# Mutations of a nanobody modelled against a non-heme iron oxygenase ferredoxin subunit

Target, the non-heme iron oxygenase ferredoxin subunit from Acidobacteriota: MGRLIKVANKSDLESGNGLCIEVDGRAIAVFNVNGEYFALDNTCIHRGGPLGEGFVDTVNCTVQCPWHGWIYSLQTGEATFNPGSKVEKFAVLVEGEDIKVEFD

Starting nanobody, numbered sequentially along the chain: QVQLQESGGGLVQAGGSLRLSCAASGSISTIDMMGWYRQAPGKQRELLASIFANGAIYYADSVKDRFTISRDNAKNTVYLQINSLKPEDTAVYYCNSFRRDRGGKTDGYWGQGTQVTVSS

Predicted structure:
């Protein structure tokens, strides 16, 4: 039974961009790829770089960490270099203009 | 605005080498990362290497022992040295760049690509 937390309006998050939101001391990255929304733990597995500030590839639906370039699937949270390594993925719901993330 | 122009592609025999260049112009003082991708016919584009403003470098595992990315800041140019080329390296090679604006948004820019064809 998760909480739905509004993290942004749709107008605040354009396609090809991400943002970081803090919920209960935990950083969550949220992304828009061509009108689809994804949420991952913001913390890159490598050295903790902020995925919400990363470089989004809207064609491959990935984000590249801005510190050392580790690449994650936005659809699964898996690192493309090592699919056994992944960040947590969160469900995203869009209600009207509100982007909400399900967070425990 | 950032403009990117690739050069250095061409036809090369298997085992050969090429040096690709990507010259950046325009609002280049704000570039956070430059990288090289390739796309073979019928395949998704593939990131090969990135060089970050802080000096960090990323290589895809498939190429890290054969390809080298480097930067000449005086010329605003990033290079990709591609060695020990194989027919499967045949693709259009694209340079890209990203910059982060003040609001945390990123802008991506792409060159037109340069063809690399590796004959057996």
């Amino acid at each position: 039974m998760g909480r739905l937390i509004k993290v942004a309006n749709k107008s605040d998050l354009e396609s090809g961009n991400g943002l970081c939101i803090e919920v209960d001391g935990r950083a969550i990255a949220v992304f828009n790829v061509n009108g689809e929304y994804f949420a991952l733990d913001n913390t890159c597995i490598h050295r903790g770089g902020p995925l919400g500030e990363g470089f989004v590839d809207t064609v491959n639906c990935t984000v590249q960490c801005p510190w050392h370039g580790w690449i994650y699937s936005l659809q699964t949270g898996e690192a493309t270099f090592n699919p056994g390594s992944k960040v947590e993925k969160f469900a995203v719901l869009v209600e009207g203009e509100d982007i909400k993330v399900e967070f425990d | 605005q950032v403009q990117l122009q690739e050069s250095g592609g061409g036809l090369v025999q298997a085992g050969g080498s090429l040096r690709l260049s990507c010259a950046a112009s325009g609002s280049i003082s704000t570039i956070d990362m430059m990288g090289w991708y390739r796309q073979a016919p019928g395949k998704q584009r593939e990131l090969l290497a990135s060089i970050f403003a802080n000096g960090a470098i990323y290589y895809a595992d498939s190429v890290k022992d054969r390809f080298t990315i480097s930067r000449d800041n005086a010329k605003n140019t990033v290079y990709l040295q591609i060695n020990s080329l194989k027919p499967e390296d045949t693709a259009v090679y694209y340079c890209n760049s990203f910059r982060r604006d003040r609001g945390g948004k990123t802008d991506g820019y792409w060159g037109q690509g340069t063809q690399v064809t590796v004959s057996s």

Every structure and every judgement about binding below comes from computation rather than experiment.

Round 1. F98Y, in CDR3 of the nanobody, is predicted to be neutral. The ring stays against target F55, and the added hydroxyl forms a hydrogen bond to the backbone of target V56. The bond may only repay the cost of removing that hydroxyl from water. The starting design remains the template.

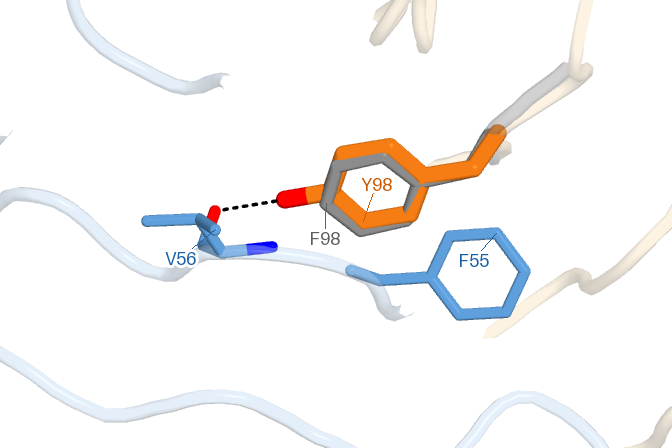
F98Y beside target F55 and V56, with the old side chain gray, the new one orange and target residues blue. These views use one predicted model apiece and draw its polar contacts as dashes; the text counts only contacts that most of the models share.

Round 2. R100F, in CDR3, ranks worse and is discarded. The arginine lies along target E53, a helical residue, and hydrogen-bonds to its backbone. The variant cannot be placed reliably on the target. Phenylalanine has no side-chain donor and probably suits this acidic spot poorly.

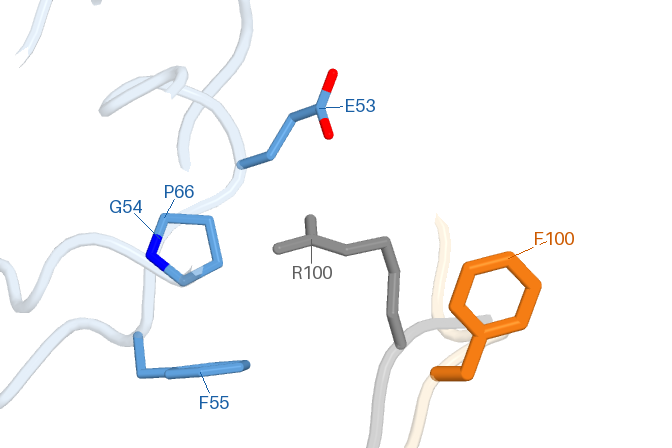
R100F laid onto the earlier design's pose, with target E53, G54, F55 and P66.

Round 3. Y58S+F98Y is predicted to be deleterious, and the template stands. In the template, Y58 of CDR2 covers target I71, but the variant's binding mode is uncertain. Since F98Y alone is neutral, suspicion falls on the serine, which is probably too small and polar to shield an isoleucine.

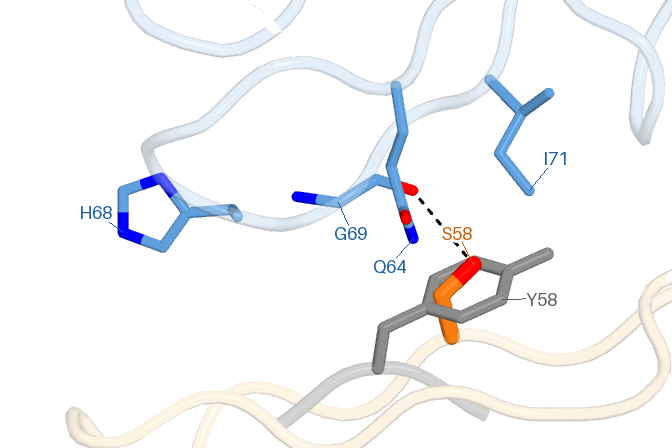
Y58S with target Q64, H68, G69 and I71.

Round 4. F52P+G104N ranks below the template and is dropped. F52 in CDR2 spans target F55, Q64, P66, H68 and G69, whereas G104 in CDR3 has no lasting contact. No dependable complex emerges. Losing the ring and stiffening CDR2 is a plausible cause, although the two mutations are not separated.

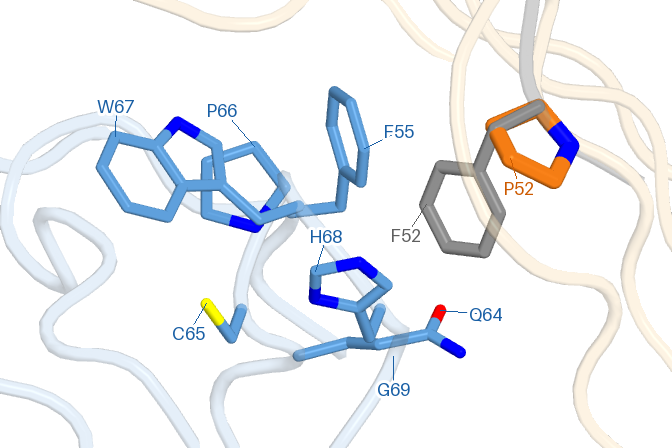
F52P laid onto the earlier design's pose, with target F55 and Q64 through G69.

Round 5. T106I, in CDR3, is predicted to be beneficial and enters the template. Both residues make a backbone hydrogen bond to target N17 and lean on target F55. Isoleucine keeps threonine's β-branching but offers more hydrocarbon, which probably fits the aromatic ring better. The neighbouring binder K105 also now rests against target E14, its salt-bridge partner.

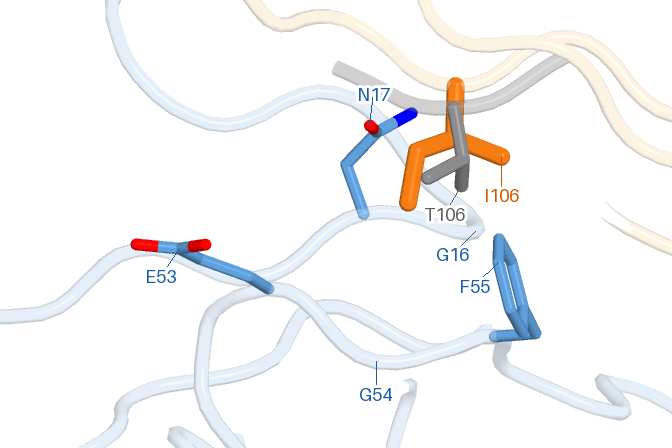
T106I with target G16, N17, E53, G54 and F55.

Round 6. F98W+G104L ranks worse and is not kept. Tryptophan meets target F55 just as phenylalanine does, and the leucine only grazes target N17. The extra bulk thus gains little, but the contacts do not reveal why the ranking falls or which mutation is responsible.

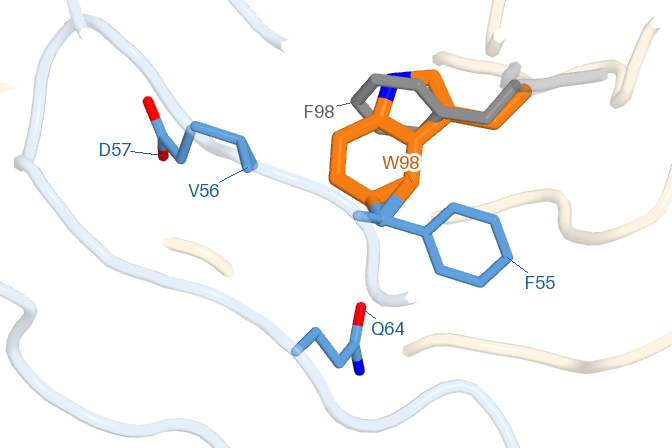
F98W with target F55, V56, D57 and Q64.

Round 7. For D32G+G104K the prediction is deleterious, so the template is unchanged. Glycine gives up the contact that D32 in CDR1 makes with target F55, while the new lysine merely brushes target N17. Binder K105 also loses its close packing against target E14. Either the uncovered edge of F55 or a disturbed CDR3 could account for the decline.

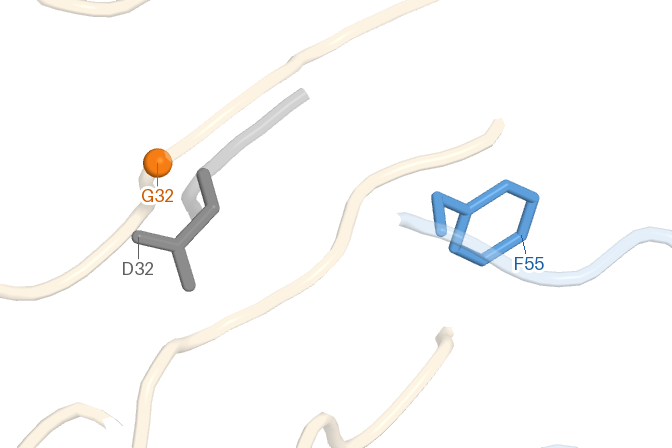
D32G with target F55.

Round 8. F52L+I106F ranks far worse and is rejected. The pair alters two binder residues that touch target F55, removing the CDR2 ring and adding one in CDR3, and the modelled placement becomes unreliable. Hydrophobicity alone seems insufficient around F55, though the loss cannot be assigned to either position.

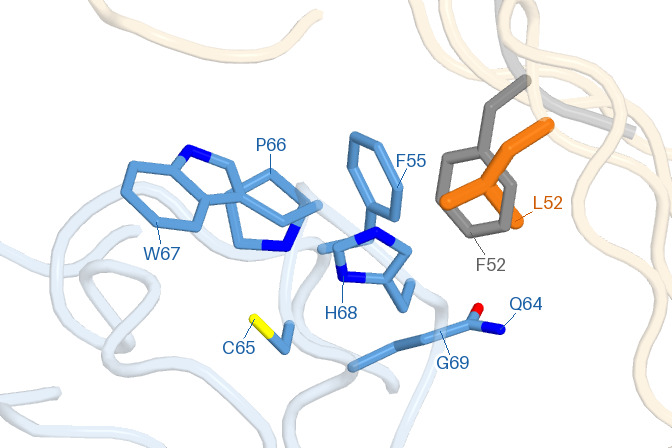
F52L with target F55 and Q64 through G69.

Round 9. Y58M+F98I is predicted to be deleterious and is set aside. Methionine reaches the same target residues as the tyrosine (G69, I71 and F81), and isoleucine still touches target F55. In the framework, binder R45 loses its contact with target V59. Flat rings may cover these surfaces better than aliphatic chains do, but the contacts offer little explanation.

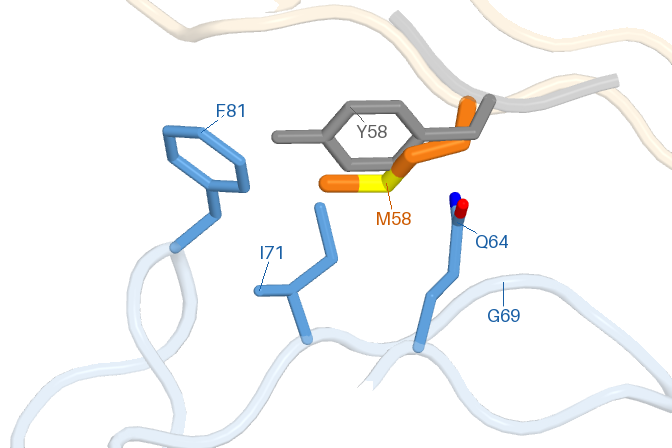
Y58M with target Q64, G69, I71 and F81.

Round 10. G104P+I106T ranks far below the template, which is retained. The variant has no trustworthy position on the target. Returning to threonine undoes the gain of round 5, and proline may add to the cost by restricting the CDR3 backbone just ahead of the residues that meet target E14 and N17.

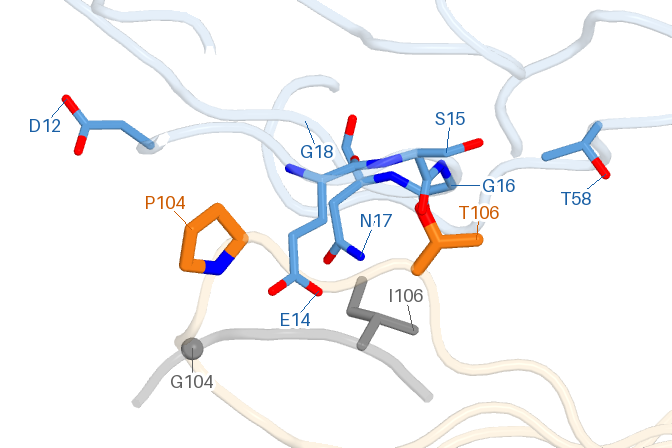
G104P+I106T laid onto the earlier design's pose, with target D12, E14 through G18 and T58.

Round 11. D32A+A56V ranks better, and both mutations are carried forward. Alanine in CDR1 keeps the contact with target F55 without placing a charge beside the ring, and valine in CDR2 offers more nonpolar surface to target H68. Either could supply the gain. It comes even though binder R45 loses its salt bridge to target D57 and its contact with target V59, and binder N54 loses a hydrogen bond to the backbone of target W67.

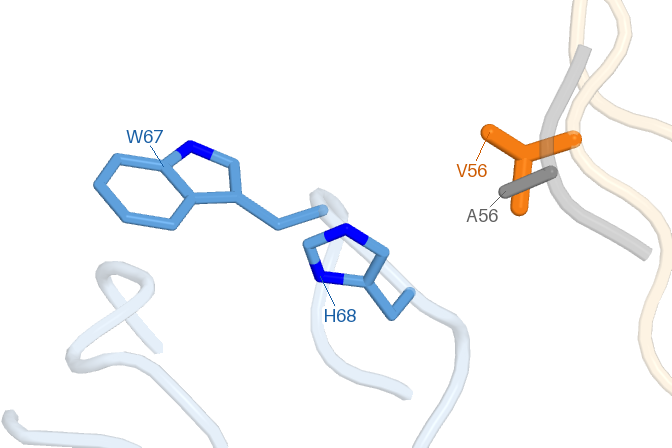
A56V with target W67 and H68.

Round 12. I106L is predicted to be deleterious, and isoleucine stays. Leucine preserves both the backbone hydrogen bond to target N17 and the contact with target F55, so the contacts do not explain the difference. Because the residues are isomers, shape is the likely factor: β-branching may favor the extended backbone that pairs with the target strand.

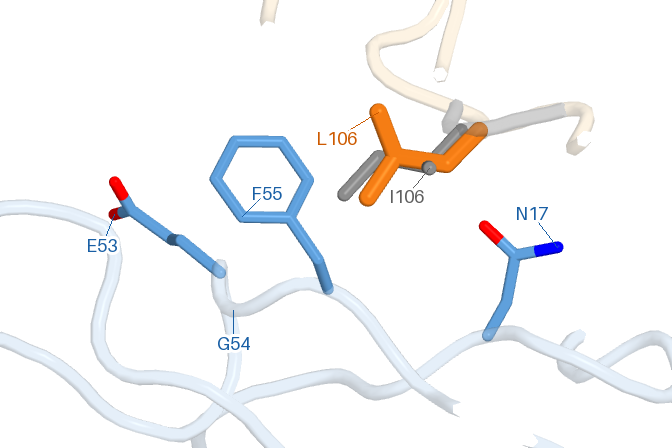
I106L with target N17, E53, G54 and F55.

Round 13. F52I ranks worse and is not adopted. The phenylalanine touches target F55, Q64, P66 and G69, while isoleucine retains only F55 and P66. The shorter reach may matter in this template, although contact lost at one residue need not translate directly into weaker predicted binding.

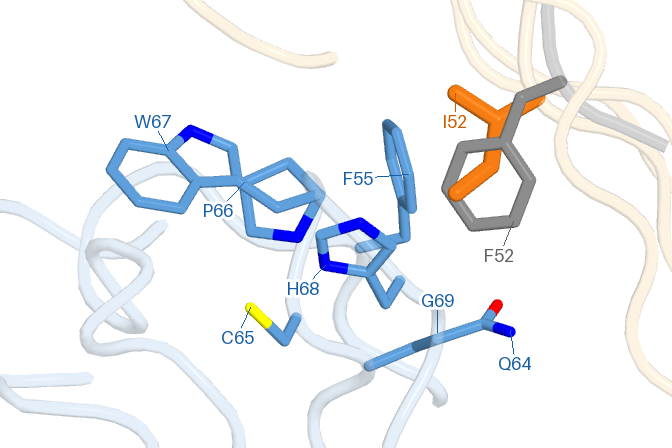
F52I with target F55 and Q64 through G69.

Round 14. Y58L+I106Y is predicted to be strongly deleterious, leaving the template as it is. The pair removes the CDR2 ring lying over target G69 and I71 and introduces a ring where CDR3 meets target N17 and F55. The resulting complex is too uncertain to interpret. As in round 8, an aromatic residue at binder position 106 may be too bulky, but the accompanying mutation could equally be the cause.

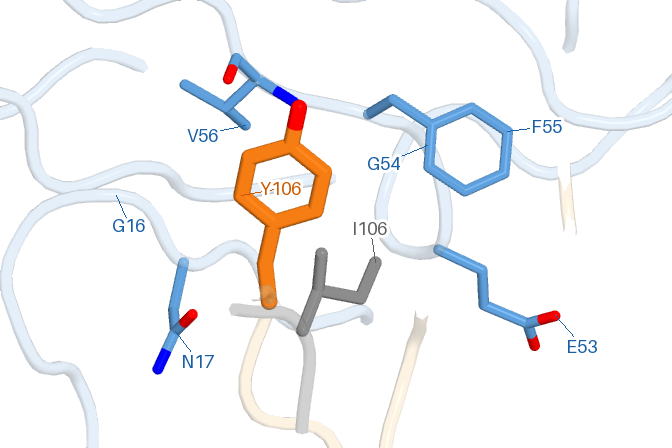
I106Y with target G16, N17 and E53 through V56.

Round 15. M33L+D107Y is predicted to be beneficial and gives the new template. Leucine in CDR1 takes over methionine's contact with target F55, perhaps with less flexibility to lose on binding. Position 107 in CDR3 has no persistent target contact before or after. Any effect there is probably indirect, through loop shape or the removal of a negative charge facing an acidic target. Neither mutation is tested alone.

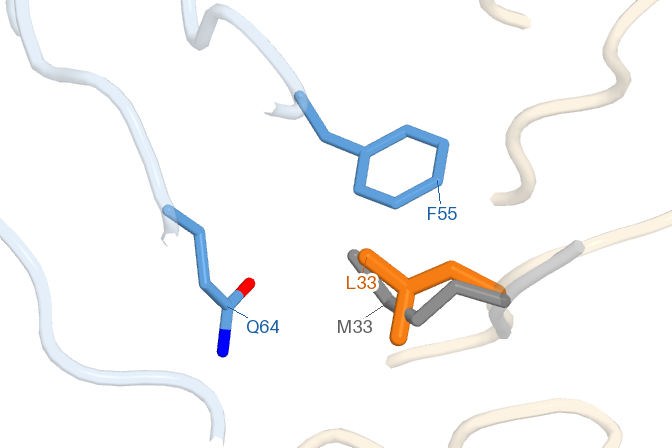
M33L with target F55 and Q64.

Round 16. F52I, applied to this template, is predicted to be neutral and is not retained. Isoleucine holds only target F55, giving up Q64, P66 and G69, and binder R100 loses its contact with F55. Binder N54, however, regains its hydrogen bond to the backbone of target W67, which may compensate. Comparison with round 13 suggests that the value of the ring depends on the surrounding sequence.

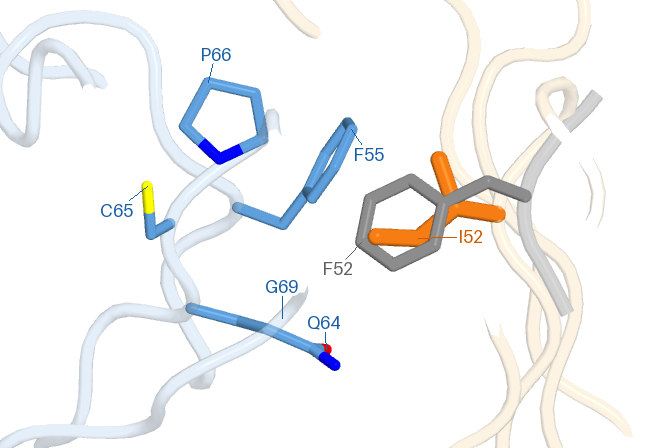
F52I with target F55, Q64, C65, P66 and G69.

Round 17. F98Y+K105R ranks level with the template, which stays in place. Tyrosine keeps the contacts with target F55 and V56 and again bonds to the backbone of the latter. Arginine reproduces lysine's packing and salt bridge with target E14, suggesting that either cation serves. Binder S50 in CDR2 loses its hydrogen bond to target Q64, possibly offsetting the new bond.

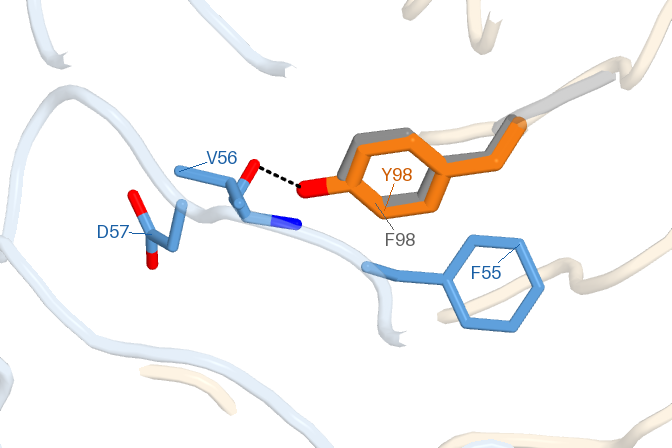
F98Y with target F55, V56 and D57.

Round 18. F52I+F98Y is likewise predicted to be neutral and is not carried forward. Isoleucine only skims the target stretch from C65 to G69, and binder R100 again loses target F55. In exchange, binder Y98 and N54 hydrogen-bond to the backbones of target V56 and W67, respectively. The added polar contacts appear to do no more than balance the lost packing.

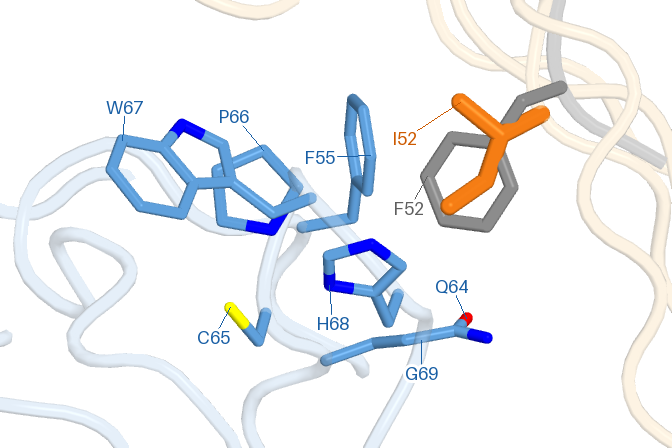
F52I with target F55 and Q64 through G69.

Round 19. S50K+I106L ranks far worse and is discarded. The template's hydrogen bond from S50 to target Q64 depends on a short side chain, and the variant finds no well-defined placement. I106L is already unfavorable alone in round 12, but the larger drop here suggests that a long, charged lysine also fits poorly beside Q64.

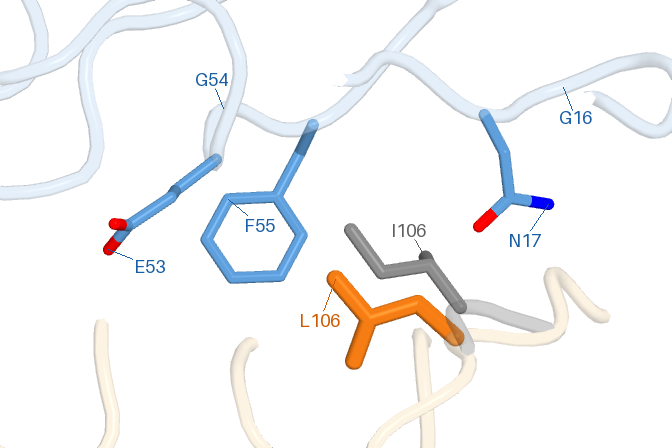
I106L laid onto the earlier design's pose, with target G16, N17, E53, G54 and F55.

The best design overall is the template from round 15, carrying D32A+M33L+A56V+T106I+D107Y. It ranks far better than the starting nanobody, and its interface is predicted with moderate confidence.

Final sequence: QVQLQESGGGLVQAGGSLRLSCAASGSISTIALMGWYRQAPGKQRELLASIFANGVIYYADSVKDRFTISRDNAKNTVYLQINSLKPEDTAVYYCNSFRRDRGGKIYGYWGQGTQVTVSS

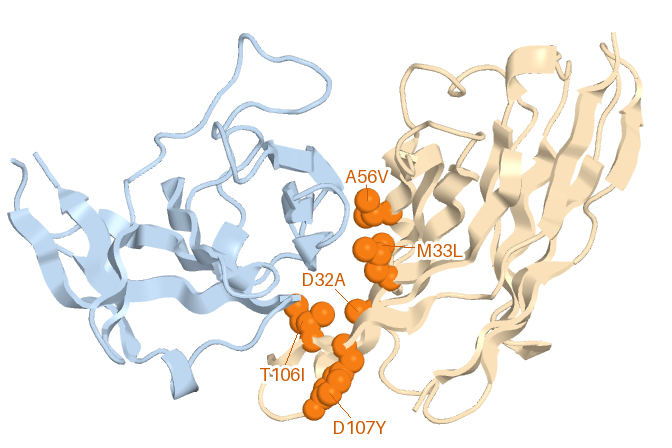
The whole final complex, with the target pale blue, the binder pale orange and side chains that differ from the start as orange spheres.

Against this target, the predictions favor a closely fitted nonpolar surround for the strand residue F55, supplied by binder A32, L33, F52, F98 and I106. The clearest single preference is isoleucine at 106, which ranks above both threonine and leucine while its backbone bonds to target N17. Position 98 accepts phenylalanine or tyrosine. Phenylalanine is the safer choice at 52, although isoleucine matches it in the final background. On the adjoining surface, the favored design places binder V56 against target H68 and Y58 over target I71. Support for A32, L33, V56 and the non-contacting Y107 comes only from paired mutations.

Around this core, the predictions favor arginine at binder position 100 for the backbone of target E53, lysine or arginine at 105 for target E14, and the small, polar S50 for target Q64. In the final model, framework Y37 also hydrogen-bonds to target D57, and the backbone of R45 to target N60, though neither binder position is varied.

Phenylalanine at 100 and leucine at 106 are disfavored on their own. Weaker evidence, from pairs, argues against replacing binder G104 or Y58, and against glycine at 32, lysine at 50, proline or leucine at 52, tryptophan or isoleucine at 98, and rings at 106. An additional hydrogen bond does not by itself improve predicted binding, and side-chain shape around target F55 appears to count for more.